Student: The target is a cyclophilin TM1367-like domain-containing protein, with this sequence: MSTKIKIHTASTGYVEAEIIEEKNPETSKAIIDSLPFESSASTWGEEVYFSIPVDVNEEKSQQEVEIGDCGYWPSGNCFCIFFGRTPASSGDKPVAASPVNVFGRVLGDPKVFNKVKDGETIKVEKA

The starting nanobody, numbered sequentially along its chain, is: EVQLVESGGGVVQPGGSLRLSCVASRIDSKILLAAWYRQTPGNQRDWLATILEDGRLVYADSVKGRFTVSRDNAKNTVYLQMNSLRPEDTALYYCRDLLNRYWGQGTLVTVSS

Backbone model:
């Protein structure tokens, strides 16, 4: 049974995502246990990231991820949403600045996050 | 508390060079992941260059070959060397700490004859 979450900004409205526990279970548990949270969004190419009250180590981390992935970035204690190329990308896939623990994926079209502006309030809660 | 301060902006003729600096106020708060942006009035900030934690350098196509980013960890300083400047490079230039998500206040570069 997978946990569904909803992500809200004024620019996007509610966007659903699914927690995928199999790859990084400690990260997934820590994020579920800390819901709900609210933060200030930052952008970096086709990535939105924001600090969350979760402090876990690198798990089964990766730097190249898939479009739609949600990853936890230990360096910044951030929830990251990847929806396309970042400045670190050499091809079409998103590339994180340093390895992230992938813990979920956006349901529907992740390109909706192109609407998010730097500094915008972002909220995450169980769906 | 970390503060970022950009400096080195000024007026320069086309074809000229400038070196911008971005200094963090605390040595124990190293700038490991930084980016340079620029902004003209009425527009969004445009990304120019990033220096990654591992030292890799990435550049926007518009500045590749003309601008070079570097870091001096001992001085906790990030630099942007700008060569072959053009009037369209006129902008307010910002340094950003991507890890801690801080912006500097900007330094103005004007390229005109």
């Amino acid at each position: 049974m997978s946990t569904k979450i909803k992500i809200h900004t004024a620019s996007t409205g509610y966007v659903e995502a699914e927690i995928i526990e199999e790859k990084n279970p400690e990260t997934s548990k820590a994020i579920i246990d800390s819901l709900p949270f609210e933060s200030s969004a930052s952008t970096w190419g086709e990535e939105v990231y924001f600090s969350i009250p979760v402090d876990v180590n690198e798990e089964k981390s990766q730097q190249e991820v898939e479009i739609g992935d949600c990853g936890y970035w230990p360096s910044g204690n951030c929830f990251c949403i990847f929806f396309g190329r970042t400045p670190a990308s050499s091809g079409d896939k998103p590339v994180a600045a340093s390895p992230v623990n992938v813990f979920g994926r956006v349901l529907g079209d992740p390109k909706v996050f192109n609407k998010v502006k730097d500094g915008e309030t972002i909220k995450v809660e169980k769906a | 508390e970390v503060q970022l301060v950009e400096s080195g902006g000024g007026v320069v003729q086309p074809g000229g060079s400038l070196r911008l600096s971005c200094v963090a106020s605390r040595i124990d708060s190293k700038i490991l992941l930084a980016a340079w942006y620029r902004q003209t009035p009425g527009n969004q900030r445009d990304w120019l260059a990033t220096i990654l934690e591992d030292g890799r350098l990435v550049y926007a196509d518009s500045v590749k070959g003309r601008f070079t980013v570097s870091r001096d960890n001992a001085k906790n300083t990030v630099y942007l060397q700008m060569n072959s400047l053009r009037p369209e490079d006129t902008a307010l230039y910002y340094c950003r700490d991507l890890l801690n998500r801080y912006w500097g206040q900007g330094t103005l570069v004007t390229v005109s004859s």

Tutor: Every structure and binding outcome we discuss is a computational prediction rather than a measurement.

Student: How do you rate T50S, in the binder's CDR2?

Tutor: Most likely harmful. Thr50 rests against the target's Trp44, and with serine the binder has no reliable predicted placement. The missing methyl group may have helped cover that aromatic ring.

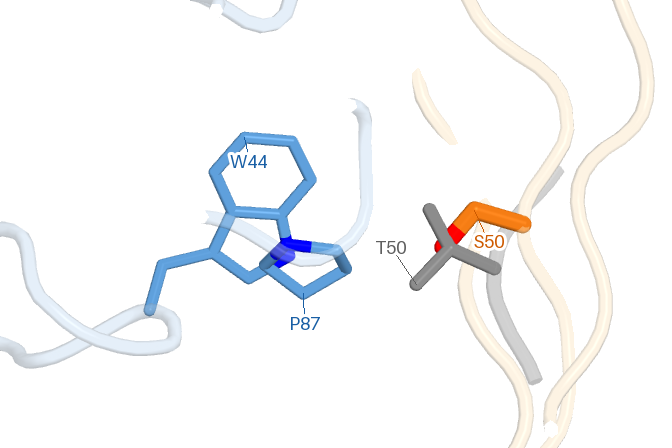
The binder's T50S mutation near target Trp44 and Pro87, with the old side chain gray, the new one orange and target residues blue. Here and below, any dashes link polar atoms that lie close in one sampled model; the text follows the consensus of the predictions, so the two can differ.

Student: True or false: V58R in CDR2 with R96V in CDR3 weakens binding.

Tutor: True, it is predicted to be far weaker. Val58 touches the target's Pro87, while Arg96 hydrogen-bonds to target Ser42 and the Thr43 backbone and forms a salt bridge with Asp118. The variant's pose is uncertain. Putting charge at a nonpolar contact or removing the salt bridge could each be responsible.

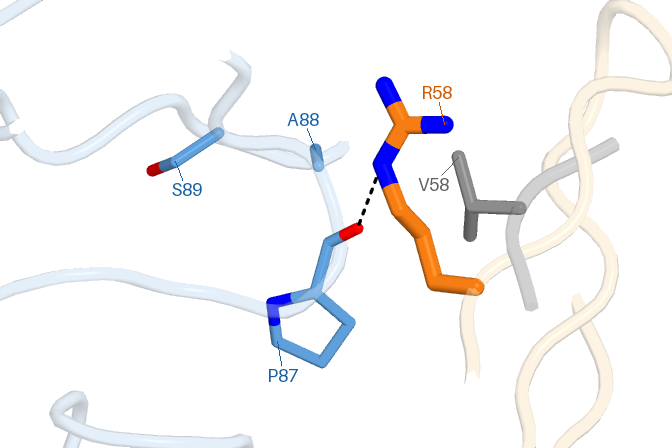
V58R near target Pro87, Ala88 and Ser89.

Student: Does R101L, in CDR3, retain less affinity than the best design so far?

Tutor: Yes, much less is predicted. Arg101 lies against the target's Ser42 and Tyr49 and hydrogen-bonds to Ser42, Ser51 and the Ser40 backbone. Leucine's side chain cannot form hydrogen bonds, which may explain why no dependable pose emerges.

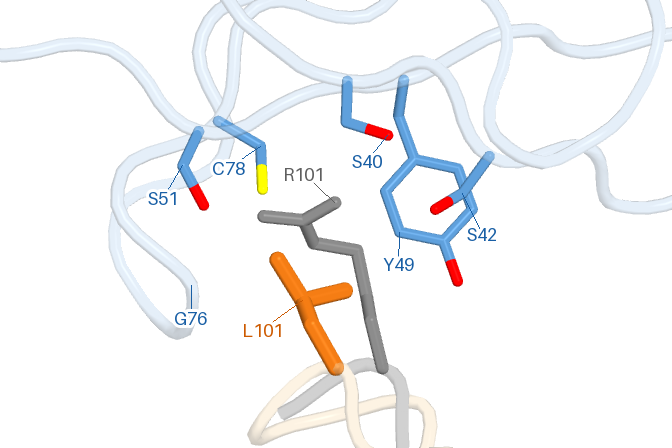
R101L near target Ser40, Ser42, Tyr49 and Ser51.

Student: Which binds more tightly, R101S or the best design so far?

Tutor: The best design so far, by prediction. The variant's placement is unresolved. Serine is polar, but probably too short to reach the target's serines and cover Tyr49 as arginine does.

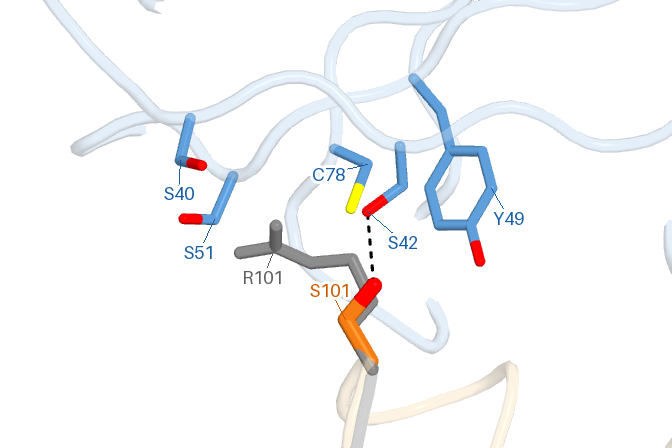
R101S near target Ser40, Ser42, Tyr49 and Ser51.

Student: How would T50L with E53H, both in CDR2, change the interaction?

Tutor: They are expected to weaken it greatly, and leave the pose in doubt. Leucine might crowd the target's Trp44, where Thr50 fits, or histidine might fail to replace Glu53's hydrogen bond to target Ser98. This variant cannot separate the two.

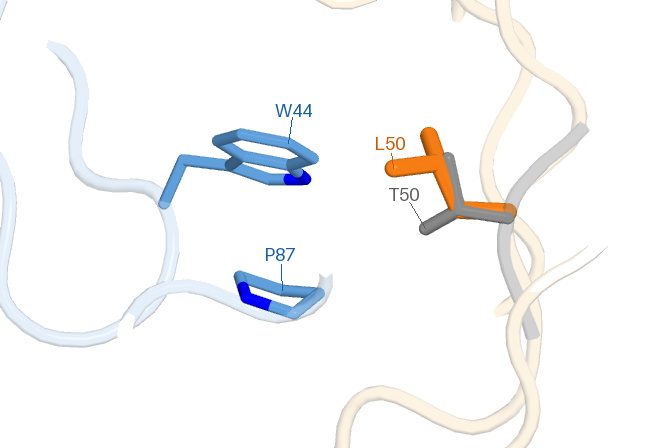
T50L near target Trp44 and Pro87, with the variant overlaid on the earlier design's pose.

Student: What is your rating of L98G, in CDR3?

Tutor: Most likely very harmful. The binder's Leu98 sits against target Trp44, and its backbone hydrogen-bonds to Tyr49. With glycine, no clear binding arrangement appears. Glycine removes the hydrophobic side chain and may also loosen the backbone that makes that bond.

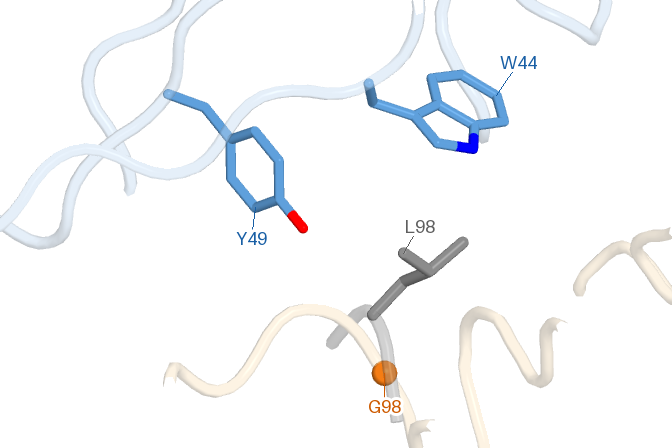
L98G near target Trp44 and Tyr49, with the variant overlaid on the earlier design's pose.

Student: True or false: R56K, in CDR2, makes a weaker binder.

Tutor: False; predicted binding hardly shifts. Arginine and lysine both just graze the target's Ala88, and both are positive, so little seems to be at stake. Arg56 stays.

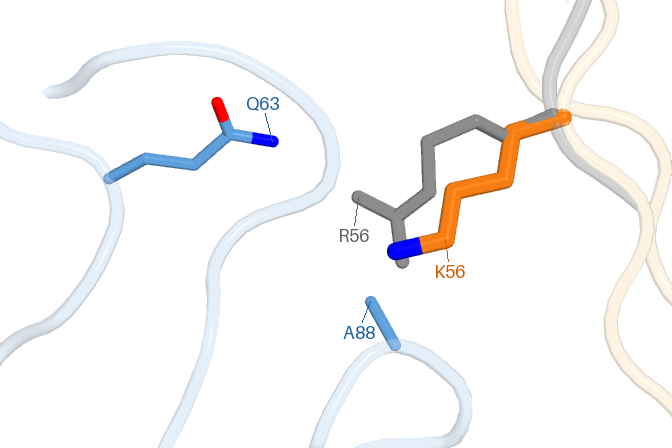
R56K near target Gln63 and Ala88.

Student: Does L99G, in CDR3, keep less affinity than the best design so far?

Tutor: Yes, it is predicted to keep less. Leu99 nestles against the target's Trp73 and Ser75. The glycine variant cannot be placed with confidence, plausibly because no side chain remains to cover that surface.

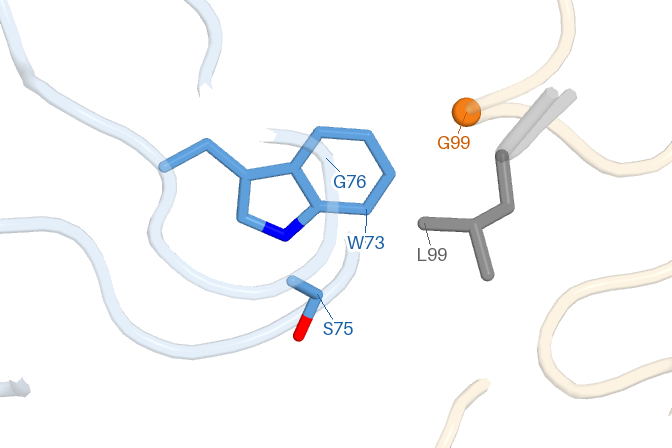
L99G near target Trp73, Ser75 and Gly76.

Student: Compare R101Q with the best design so far. Which holds the target more tightly?

Tutor: The R101Q variant, in the predictions, so it becomes the best design so far. Glutamine keeps the hydrogen bonds to target Ser42 and Ser51 and the contact with Ser42 and Tyr49, but loses the bond to the Ser40 backbone. Contacts alone don't explain the gain; perhaps a neutral amide is easier to bury here than a charge.

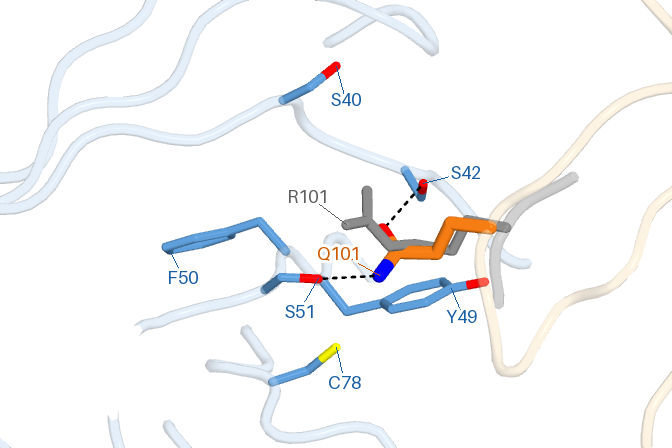
R101Q near target Ser40, Ser42, Tyr49 and Ser51.

Student: What would L99S do to the interaction?

Tutor: It would likely weaken it severely. Leucine's fit against target Trp73 and Ser75 gives way to an uncertain pose. As with glycine, the side chain seems too small, and a hydroxyl apparently doesn't compensate.

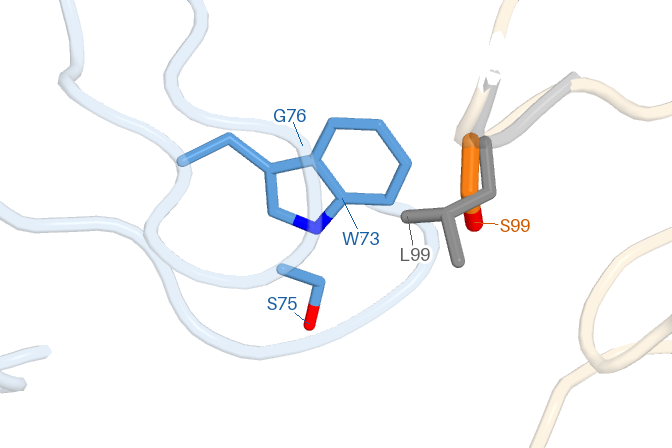
L99S near target Trp73, Ser75 and Gly76.

Student: How does Q101N rate as a modification?

Tutor: Very harmful, most likely, with no trustworthy pose. Asparagine has the same amide as Gln101 but is one carbon shorter. That suggests reach matters for bonding to the target's Ser42 and Ser51 while lying against Tyr49.

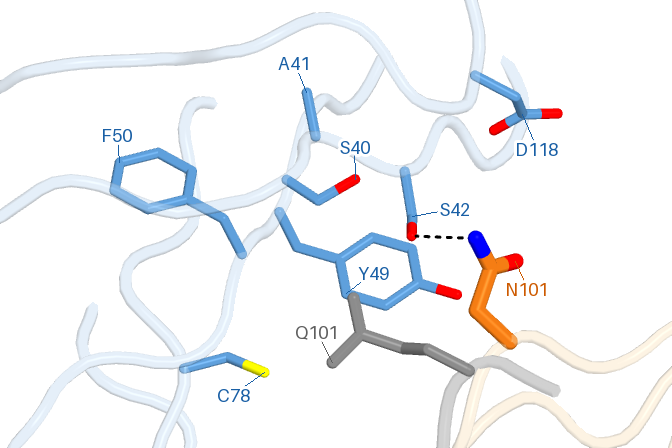
Q101N near target Ser40, Ser42 and Tyr49.

Student: True or false: L99K weakens the binder's hold.

Tutor: False, it is predicted to strengthen it, and Lys99 is carried forward alongside Gln101. Lysine preserves leucine's contact with target Trp73 and Ser75 and adds a hydrogen bond to Ser75. Its long carbon chain probably stands in for leucine while its tip supplies the polar group. The gain comes even though the binder's Arg96 loses its bond to the target's Thr43 backbone.

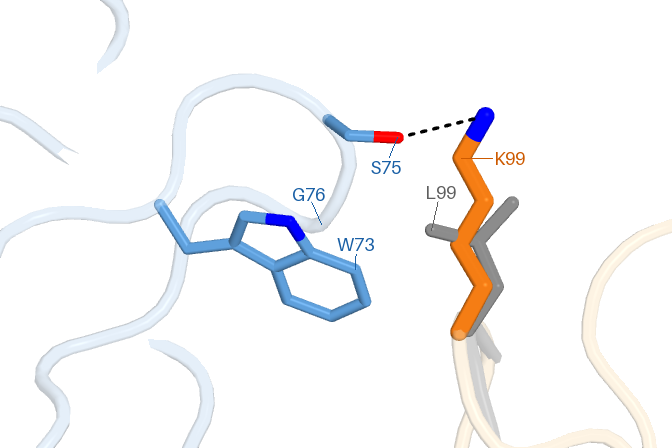
L99K near target Trp73, Ser75 and Gly76.

Student: Does N100H, in CDR3, retain less affinity than the best design so far?

Tutor: No, about the same is predicted. Neither asparagine nor histidine makes a lasting contact with the target, although the neighboring binder residues do. Asn100 remains.

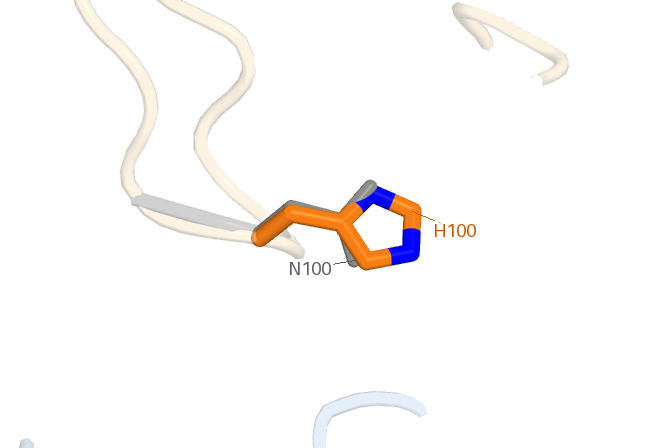
N100H, with no target residue close enough to be drawn.

Student: Which binds more tightly, a variant combining D54N in CDR2 with N100H, or the best design so far?

Tutor: Neither; their predicted binding looks equivalent. Neither position engages the target consistently before or after, which may be why removing Asp54's charge matters so little. Neither mutation is kept.

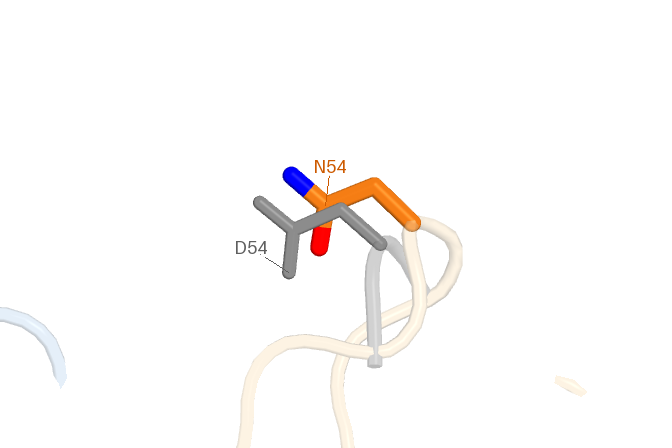
D54N, with no target residue close enough to be drawn.

Student: How would L32D in CDR1, together with V58L, affect the interaction?

Tutor: They are predicted to strengthen it, and both join the best design so far. Val58 touched only the target's Pro87, whereas the larger leucine also reaches Trp44 and Ala88. The binder's Glu53 picks up hydrogen bonds to target Ser75 and Ser98, the latter also seen in the starting design. Position 32 has no stable target contact as leucine or aspartate. Fuller hydrophobic coverage at 58 is a plausible cause, but an indirect effect of Asp32 cannot be excluded.

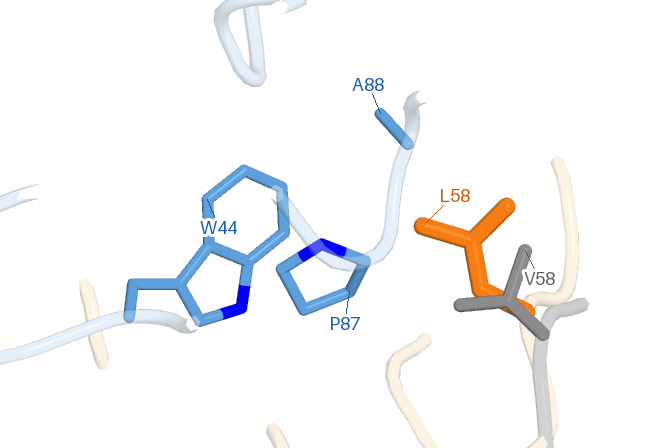
V58L near target Trp44, Pro87 and Ala88.

Student: How would you rate L58H?

Tutor: Most likely very harmful. Leu58 fits against the target's Trp44, Pro87 and Ala88, and with histidine the docking becomes unreliable. A flat, polar ring probably suits this nonpolar patch poorly.

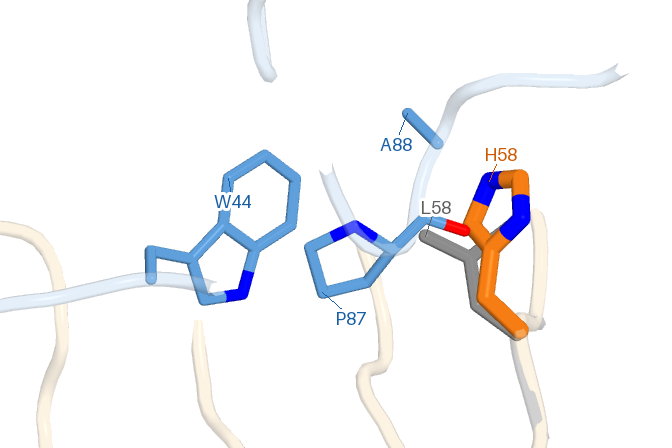
L58H near target Trp44, Pro87 and Ala88, with the variant overlaid on the earlier design's pose.

Student: True or false: Q101R makes the current design a weaker binder.

Tutor: True, it is predicted to be weaker, so Gln101 stays. Arginine keeps the contacts with target Ser42, Ser51 and Tyr49 and restores the bond to the Ser40 backbone. The binder's Trp103 also gains a hydrogen bond to target Asp118. These additions don't explain the decline, but it agrees with the earlier preference for glutamine: more hydrogen bonds need not mean better binding.

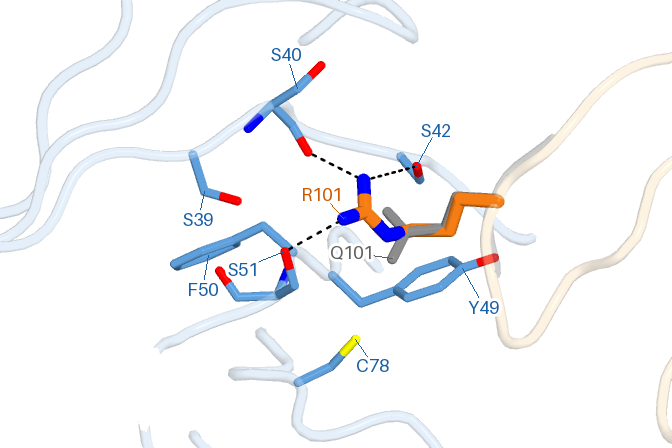
Q101R near target Ser40, Ser42, Tyr49 and Ser51.

Student: Does T50S with E53L retain less affinity than the best design so far?

Tutor: Yes, far less is predicted. Position 50 now only skims the target's Trp44, as either threonine or serine. Glu53 hydrogen-bonds to target Ser75 and Ser98, which leucine merely brushes. Elsewhere, the binder's Leu52 loses contact with target Ala97, and Lys99 loses its bond to Ser75. Disrupting this polar network is a plausible cause, but T50S alone was unfavorable earlier and may contribute.

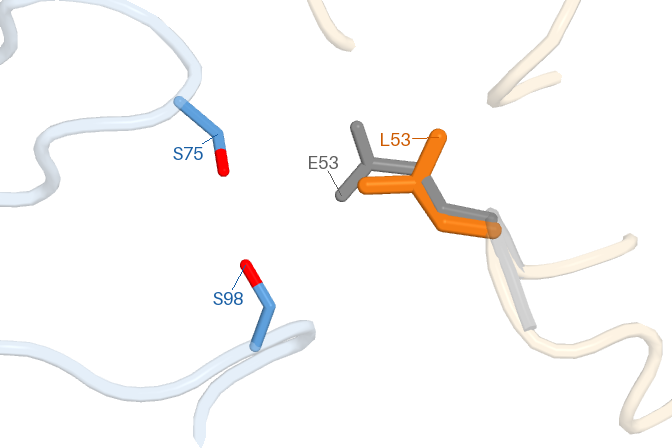
E53L near target Ser75 and Ser98.

Student: Which design comes out best overall?

Tutor: The one carrying L32D, V58L, L99K and R101Q. It is predicted to bind far better than the starting design, with a confidently modelled interface. Its sequence is: EVQLVESGGGVVQPGGSLRLSCVASRIDSKIDLAAWYRQTPGNQRDWLATILEDGRLLYADSVKGRFTVSRDNAKNTVYLQMNSLRPEDTALYYCRDLKNQYWGQGTLVTVSS

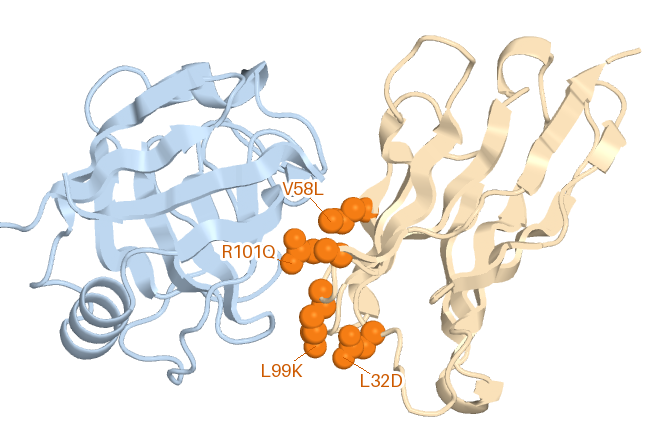
The final complex, with the target pale blue, the binder pale orange and side chains that differ from the start shown as orange spheres.

Student: What does this target want from a binder?

Tutor: The predictions favor hydrophobic coverage combined with polar side chains long enough to reach its serines. The binder's Leu98 and Leu58 cover target Trp44, with Leu58 extending over Pro87 and Ala88. Binder Leu33, Trp47 and Leu52 add nonpolar contacts around target Trp73, Pro87, Trp44 and Ala97, though no variant tests them.

At binder position 101, the favored side chain is glutamine, neutral and able to reach target Ser42 and Ser51 beside Tyr49. At 99 it is lysine, which lies against Trp73 and bonds to Ser75. The binder's Glu53, bonding to target Ser75 and Ser98, and Arg96, pairing with Asp118, look worth keeping, although each was changed only alongside another mutation.

Binder positions 54, 56 and 100 tolerate the substitutions tried. The predictions argue against glycine at 98, glycine or serine at 99, histidine at 58, serine at 50, and short or purely hydrophobic side chains at 101.